Designing a nanobody against a Neisseriales head decoration protein

The target is a head decoration protein from Neisseriales, or possibly one domain of it. The binder, a nanobody, sits on a site made mostly of beta strands, with some neighbouring loop.

Target sequence: MHAQLKTEGSYQPVALLSGDAASAHLKPVVVLAGQALSAGAVLGTITASKKVLLSLAAASDGSEKPDLILAHDVDASAGDTDALAYFTGPFNSQALTLGTGHSLASVFEPLRAKGIYLD

Starting nanobody: QVQLQESGGGLVQAGGSLRLSCAASGSTSSISFMGWYRQAPGKEREFVAAILRSGVADYADSVKGRFTISRDNAKNTVYLQMNSLKPEDTAVYYCAVVPRDDLDQYYWGQGTQVTVSS

This is the structural model for those sequences.
């Protein structure tokens, strides 16, 4: 396993990918200025700008739809930041970070429809 | 519009090393993503490694610890140092780049053959 969810402190790492990691595919993204996110964040994509951020259920700019899984930690506090995100693959649901208004139940089918599978 | 020039492939014995390079030209914006994919006969193309302009890199599990990706941003050139090569690394290796102003547009090289004899 090559990606892990981390928090500050001494927590045991939880593998981000599950099952057949070879089916997980990366793409480049631009993380919107002001975001500070960990690997495993469930991202939405703003339709107009194509930039990504943590998917919040109450958004109305397209980013409310779960779209991608962030592949590594990103600090975009100083500005828009290039990053890598998975658009397919099997993922450990315990390793995900969900934005306000989302739950594992609410993200499961939107992600599955895109080829992102949660265990 | 983006043209890719790959080099560095060849025949090598198991345990050997190769260094691939791929120079990108013709992009109107900075290149966000540079990476390597490979395709063995009868198999689907698979991800090998990628690197962002910032230096953030990721690798397929099968190559971690053996392959190192790097880039020279001034030359728009990406490199893949492949050490401890195994027969299962035999494939055509494709360079892929994505410009920052069109993150859905992948540009692909023609591919370079890497053959690892046992």
């Amino acid at each position: 396993m090559h990606a892990q969810l981390k928090t500050e402190g001494s927590y045991q790492p939880v593998a981000l990918l599950s099952g057949d990691a070879a089916s997980a595919h990366l793409k480049p993204v631009v993380v919107l200025a002001g975001q500070a996110l960990s690997a495993g964040a469930v991202l939405g994509t703003i339709t107009a700008s194509k930039k990504v951020l943590l998917s919040l259920a109450a958004a109305s700019d397209g980013s409310e739809k779960p779209d991608l899984i962030l592949a590594h930690d990103v600090d975009a506090s100083a500005g828009d930041t290039d990053a890598l995100a998975y658009f397919t693959g099997p993922f450990n649901s315990q390793a995900l970070t969900l934005g306000t208004g989302h739950s594992l139940a609410s993200v499961f089918e939107p992600l599955r429809a895109k080829g992102i599978y949660l265990d | 519009q983006v043209q890719l020039q790959e080099s560095g492939g060849g025949l090598v014995q198991a345990g050997g090393s190769l260094r691939l390079s791929c120079a990108a030209s013709g992009s109107t914006s900075s290149i966000s993503f540079m990476g390597w994919y490979r395709q063995a006969p009868g198999k689907e193309r698979e991800f090998v490694a990628a690197i962002l302009r910032s230096g953030v890199a990721d690798y397929a599990d099968s190559v971690k610890g053996r392959f190192t990706i790097s880039r020279d941003n001034a030359k728009n050139t990406v490199y893949l140092q492949m050490n401890s090569l195994k027969p299962e690394d035999t494939a055509v290796y494709y360079c892929a780049v994505v410009p920052r102003d069109d993150l859905d547009q992948y540009y692909w090289g023609q591919g370079t053959q890497v053959t690892v004899s046992s």

Nanobody residues are numbered sequentially along the chain, not by an antibody scheme. Every structure and outcome here comes from computation, not from an assay.

At the start, the binder's three CDR loops cover the target's L26 to V30 and D82 to L84, and reach its H72 and Y86. Each variant is made from the best design so far, called the parent, and compared with it. Edits always name binder residues.

With L52->R, the binder is predicted to hold the target far less firmly. In the parent, L52 in CDR2 packs against the target's D82, A83 and L84. Arginine might seem a natural partner for D82, but the variant cannot be placed on the target with confidence. A long, charged side chain probably fits this spot poorly.

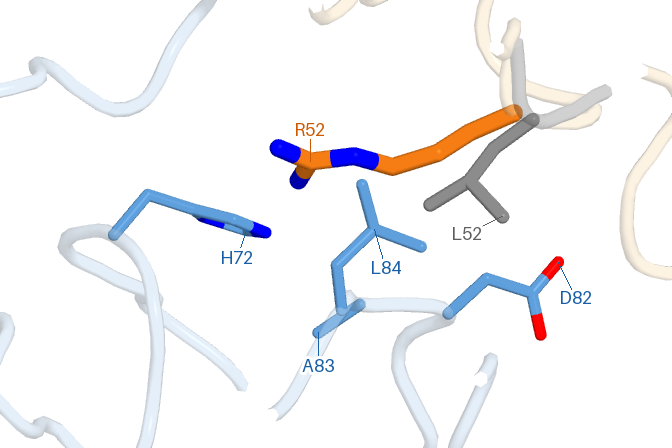
L52->R beside the target's H72, D82, A83 and L84, with the old side chain gray, the new one orange and target residues blue. Dashes in these pictures mark polar contacts in a single prediction; the description keeps to bonds found in a majority of the models.

Introduced into the parent, F33->M produces a predicted gain in binding. The CDR1 phenylalanine rests on the target's P28 and L84. Methionine keeps both and adds K27, while the binder's S32 also settles against P28. A flexible, nonpolar chain may follow this surface better than a rigid ring. This variant becomes the parent.

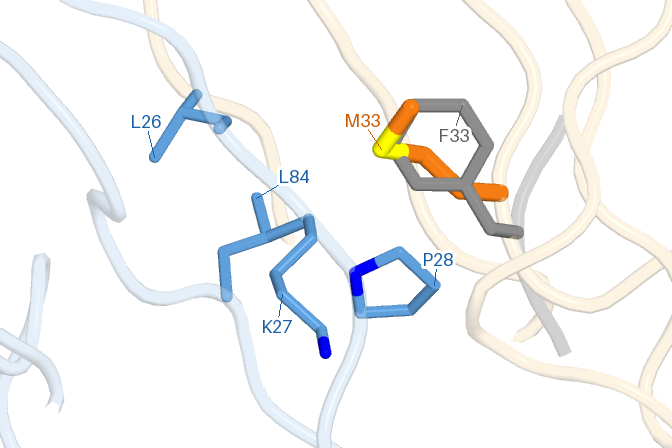
F33->M with the target's L26, K27, P28 and L84.

With D58->E, binding is expected to increase. In CDR2, D58 touches the target's L26 and hydrogen-bonds to its Y86. Glutamate gives up that bond but lies against L26, A71, H72 and L84. The charge is unchanged, so the gain plausibly comes from the extra methylene and broader packing. E58 is carried forward alongside M33.

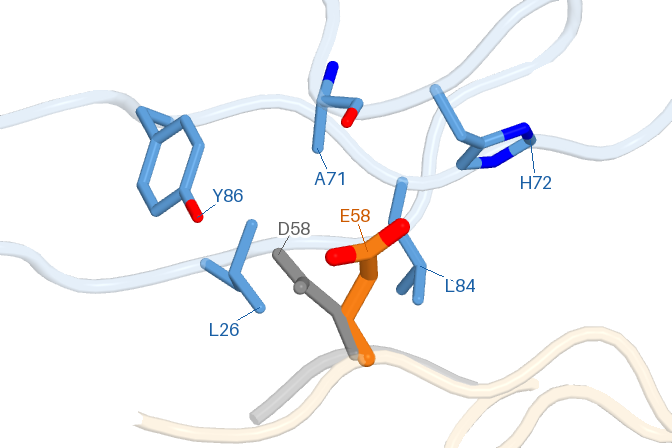
D58->E with the target's L26, A71, H72, L84 and Y86.

A50->W is expected to lower affinity sharply. The CDR2 alanine only grazes the target's L84. Tryptophan, for all its size, merely brushes L26 and L84, and the binder's E58 loses its contact with the target's A71. The ring probably crowds its neighbours without finding a pocket of its own.

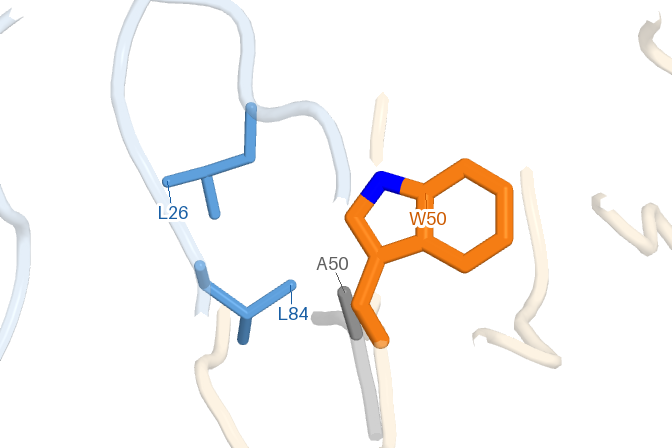
A50->W with the target's L26 and L84.

In the Y106->F variant, the modelled interaction is strengthened. The CDR3 tyrosine hydrogen-bonds to the backbone of the target's L26. Without the hydroxyl, the ring instead packs against the target's K27 and F87, and that contact appears to be worth more than the bond. The parent now carries M33, E58 and F106.

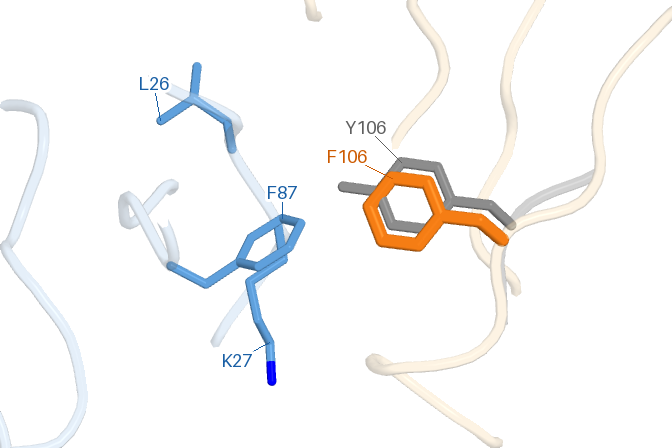
Y106->F with the target's L26, K27 and F87.

M33->V is expected to weaken binding greatly. Valine still meets the target's P28 and L84 but no longer reaches K27. Phenylalanine also lacked that contact, so its loss may not explain so large a drop. The short, branched side chain may also leave the space underfilled.

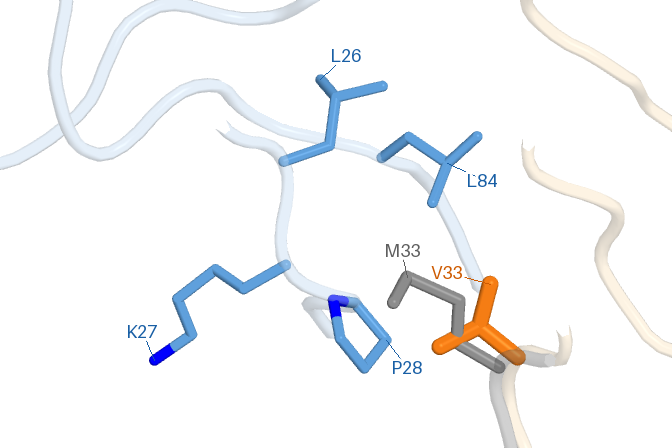
M33->V with the target's L26, K27, P28 and L84.

With L52->V, the binder is predicted to grip the target less firmly. Valine is one carbon smaller than leucine and retains only the target's L84, letting go of D82 and A83. Being nonpolar is apparently not enough here without leucine's reach.

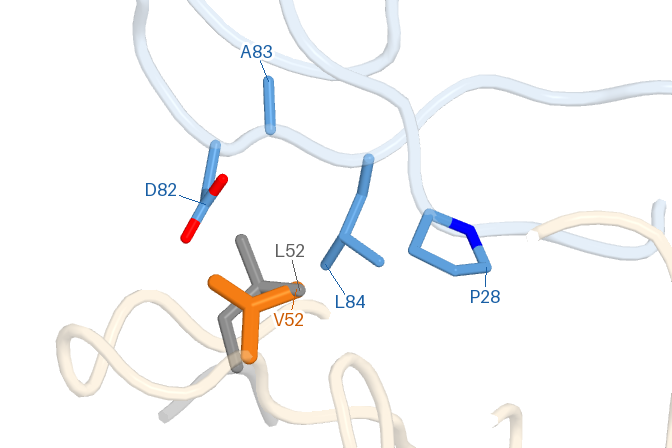
L52->V with the target's P28, D82, A83 and L84.

E58->L produces no net change in predicted binding, so the parent keeps E58. Leucine touches the same target residues, L26, A71, H72 and L84, with no charge at all. This suggests that the position works through packing and does not need an acid.

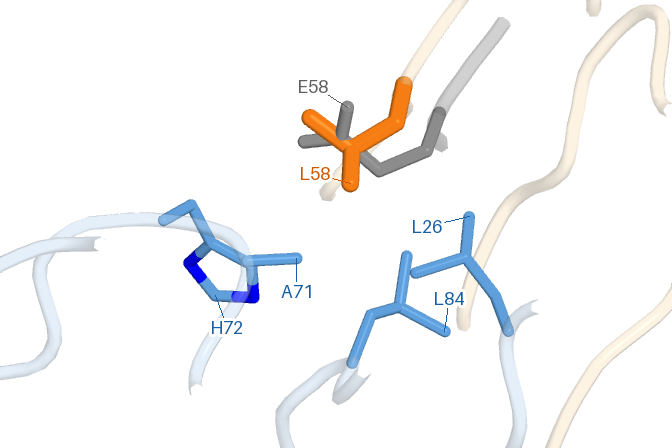
E58->L with the target's L26, A71, H72 and L84.

For L52->N, binding is expected to decrease. Asparagine is close to leucine in shape but polar, and of the target's D82, A83 and L84 it keeps only L84. Elsewhere, the binder's R53 gains a salt bridge to D82 and its M33 reaches the target's L26, while its E58 loses the target's H72. The new contacts seem not to make up for the lost packing.

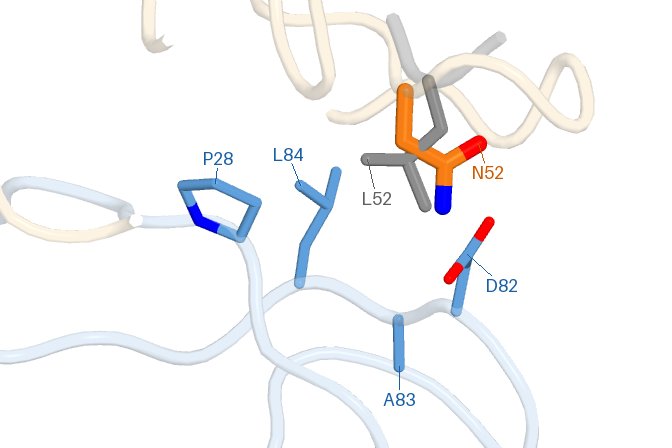
L52->N with the target's P28, D82, A83 and L84.

V56->Q is expected to leave affinity intact, and the parent stays as it is. The CDR2 valine leans on the target's H72, and glutamine does the same. A longer, polar side chain brings no new partner and no evident cost.

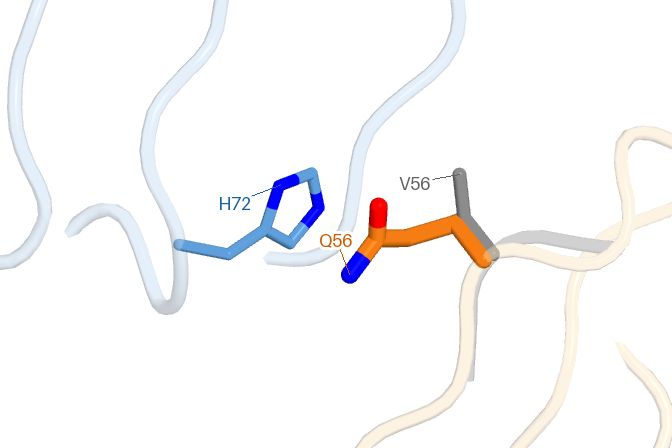
V56->Q with the target's H72.

In the F106->L variant, the computed interaction is weakened. Phenylalanine lies against the target's K27 and F87, whereas leucine makes no lasting contact with the target. The broad, flat ring is probably needed to span the gap.

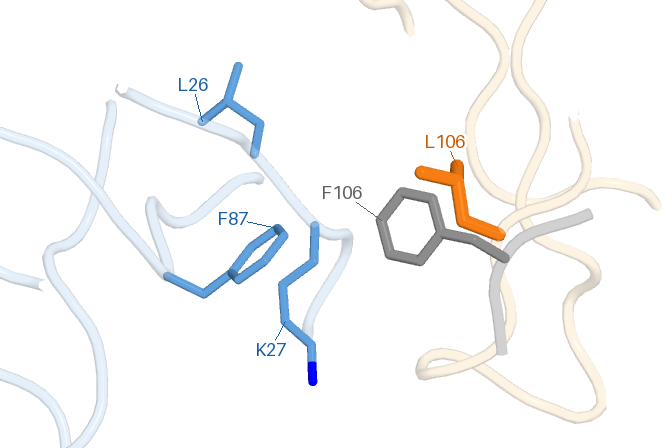
F106->L with the target's L26, K27 and F87.

L103->M is expected to leave binding as it is, and the edit is not kept. In the current parent, this CDR3 leucine covers the target's P28 and V29. Methionine extends to V30 as well, a reminder that an added contact need not bring a predicted gain.

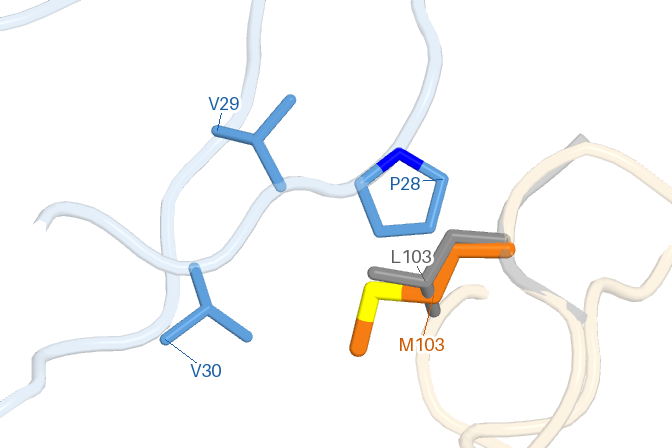
L103->M with the target's P28, V29 and V30.

With R100->S, the binder is predicted to hold the target about as firmly, so R100 stays. This CDR3 arginine forms a salt bridge with the target's D82, while serine has no steady partner. The bridge seems to contribute little, perhaps because water competes well for both charges.

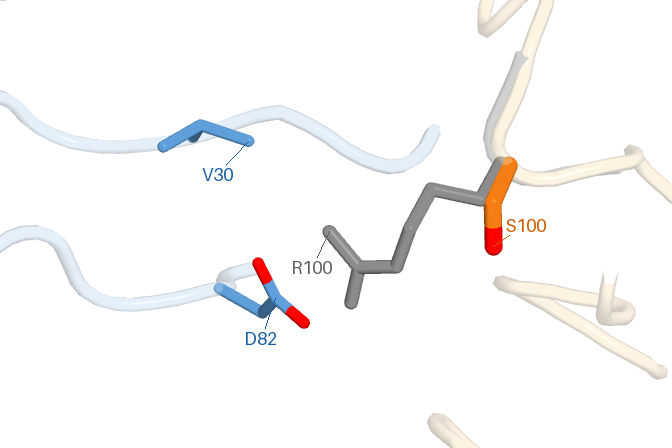
R100->S with the target's V30 and D82.

L52->W produces a large loss in predicted binding. Leucine's fit against the target's D82, A83 and L84 gives way to a complex with no reliable arrangement, so no new contacts can be read. Tryptophan is probably too bulky. Together with arginine, valine and asparagine, it suggests a spot selective for both size and nonpolar character.

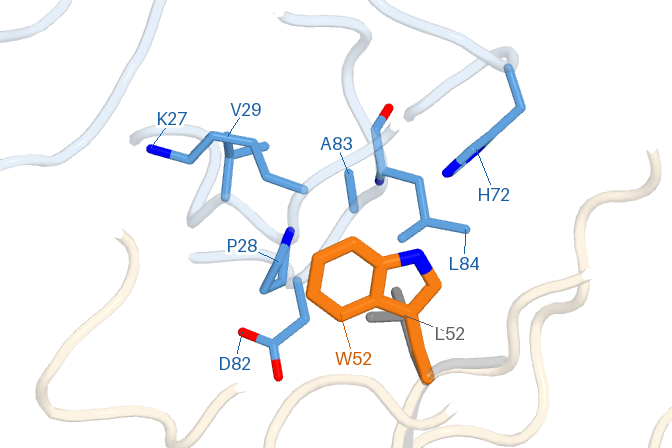
L52->W, laid onto the parent's pose, with the target's K27, P28, V29, H72, D82, A83 and L84.

For V56->H, binding is expected to stay level with the parent, which keeps its valine. Histidine also rests on the target's H72, and although the binder's E58 slips off the target's A71, no clear penalty follows. Position 56 appears to tolerate quite different side chains.

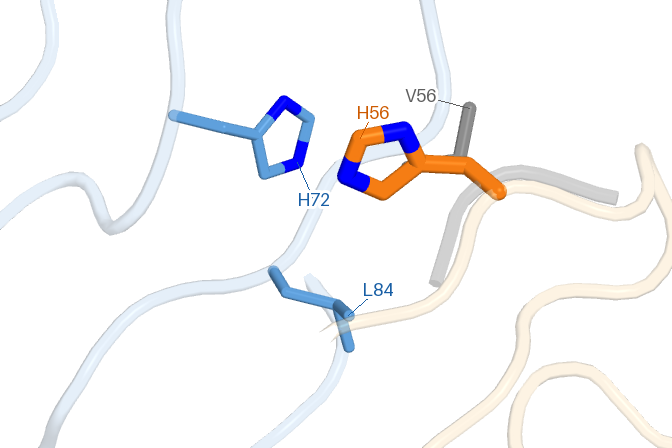
V56->H with the target's H72 and L84.

L103->W is expected to lower affinity. Tryptophan preserves leucine's contacts with the target's P28 and V29 and adds the target's K50, so the contacts alone do not explain the loss. Since methionine is tolerated, a large, rigid ring may simply sit less comfortably than an aliphatic chain.

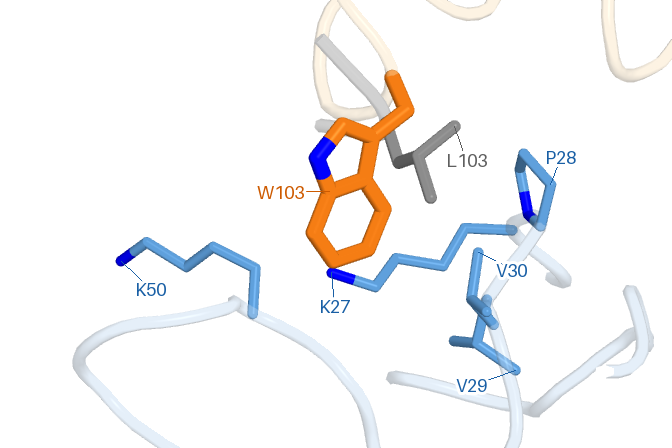
L103->W with the target's K27, P28, V29, V30 and K50.

In the E58->D variant, which restores the starting residue, the predicted interaction is weakened. Aspartate keeps the target's L26 and regains the hydrogen bond to Y86, but abandons A71, H72 and L84. Glutamate and leucine both offer more nonpolar surface, which is the likely reason they do better.

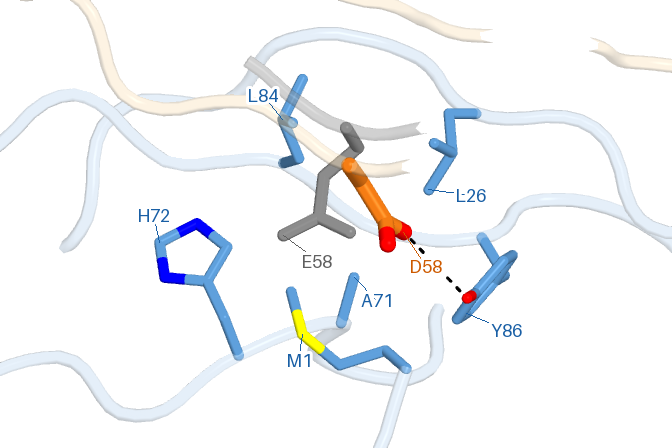
E58->D with the target's M1, L26, A71, H72, L84 and Y86.

S32->A is expected to leave binding unchanged, and the parent keeps S32. This CDR1 serine hydrogen-bonds to the target's D82 in the starting design, but in the current parent it only rests against P28. Alanine does that too, so the hydroxyl looks dispensable.

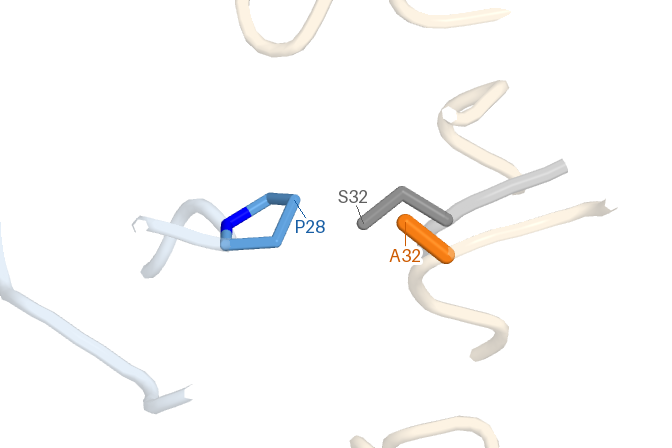
S32->A with the target's P28.

The best design overall carries F33->M + D58->E + Y106->F. It is predicted to bind far better than the starting nanobody, and its interface is modelled with confidence.

Best design: QVQLQESGGGLVQAGGSLRLSCAASGSTSSISMMGWYRQAPGKEREFVAAILRSGVAEYADSVKGRFTISRDNAKNTVYLQMNSLKPEDTAVYYCAVVPRDDLDQFYWGQGTQVTVSS

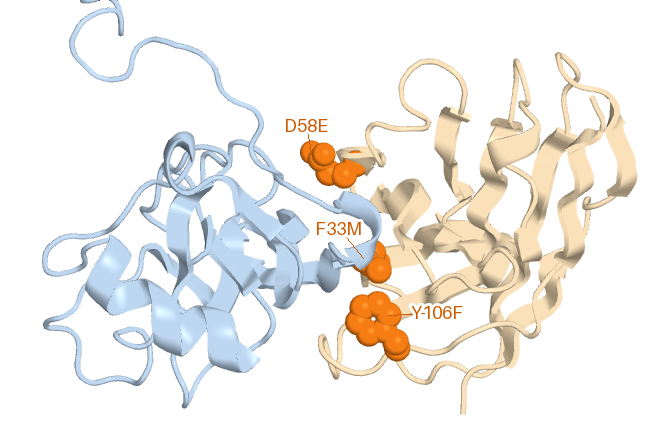
The whole final complex, with the target pale blue, the binder pale orange and the side chains that differ from the start as orange spheres.

In this design the framework also takes part: the binder's Y37, R45, E46 and F47 meet the target around A22, H25 and L26. In CDR3, V98 sits on the target's P28 and D104 forms a salt bridge with its K27. None of these binder positions is varied, so their importance is untested.

The predictions favor well-fitted packing over the target's L26, K27, P28 and L84, carried by binder positions 33, 52, 58 and 106. They favor flexible methionine at 33 and leucine at 52. At 58 they favor glutamate or leucine, either of which spreads from the target's L26 to its A71, H72 and L84, and at 106 a phenylalanine ring against K27 and F87. Leucine or methionine suits 103, while 32, 56 and 100 accept the replacements tried.

The predictions weigh against tryptophan at 50, 52 or 103, against arginine or asparagine at 52, and against smaller side chains that lose contact, such as valine at 33 or 52 and leucine at 106. They also favor giving up the hydrogen bonds of aspartate at 58 and tyrosine at 106 in exchange for broader packing.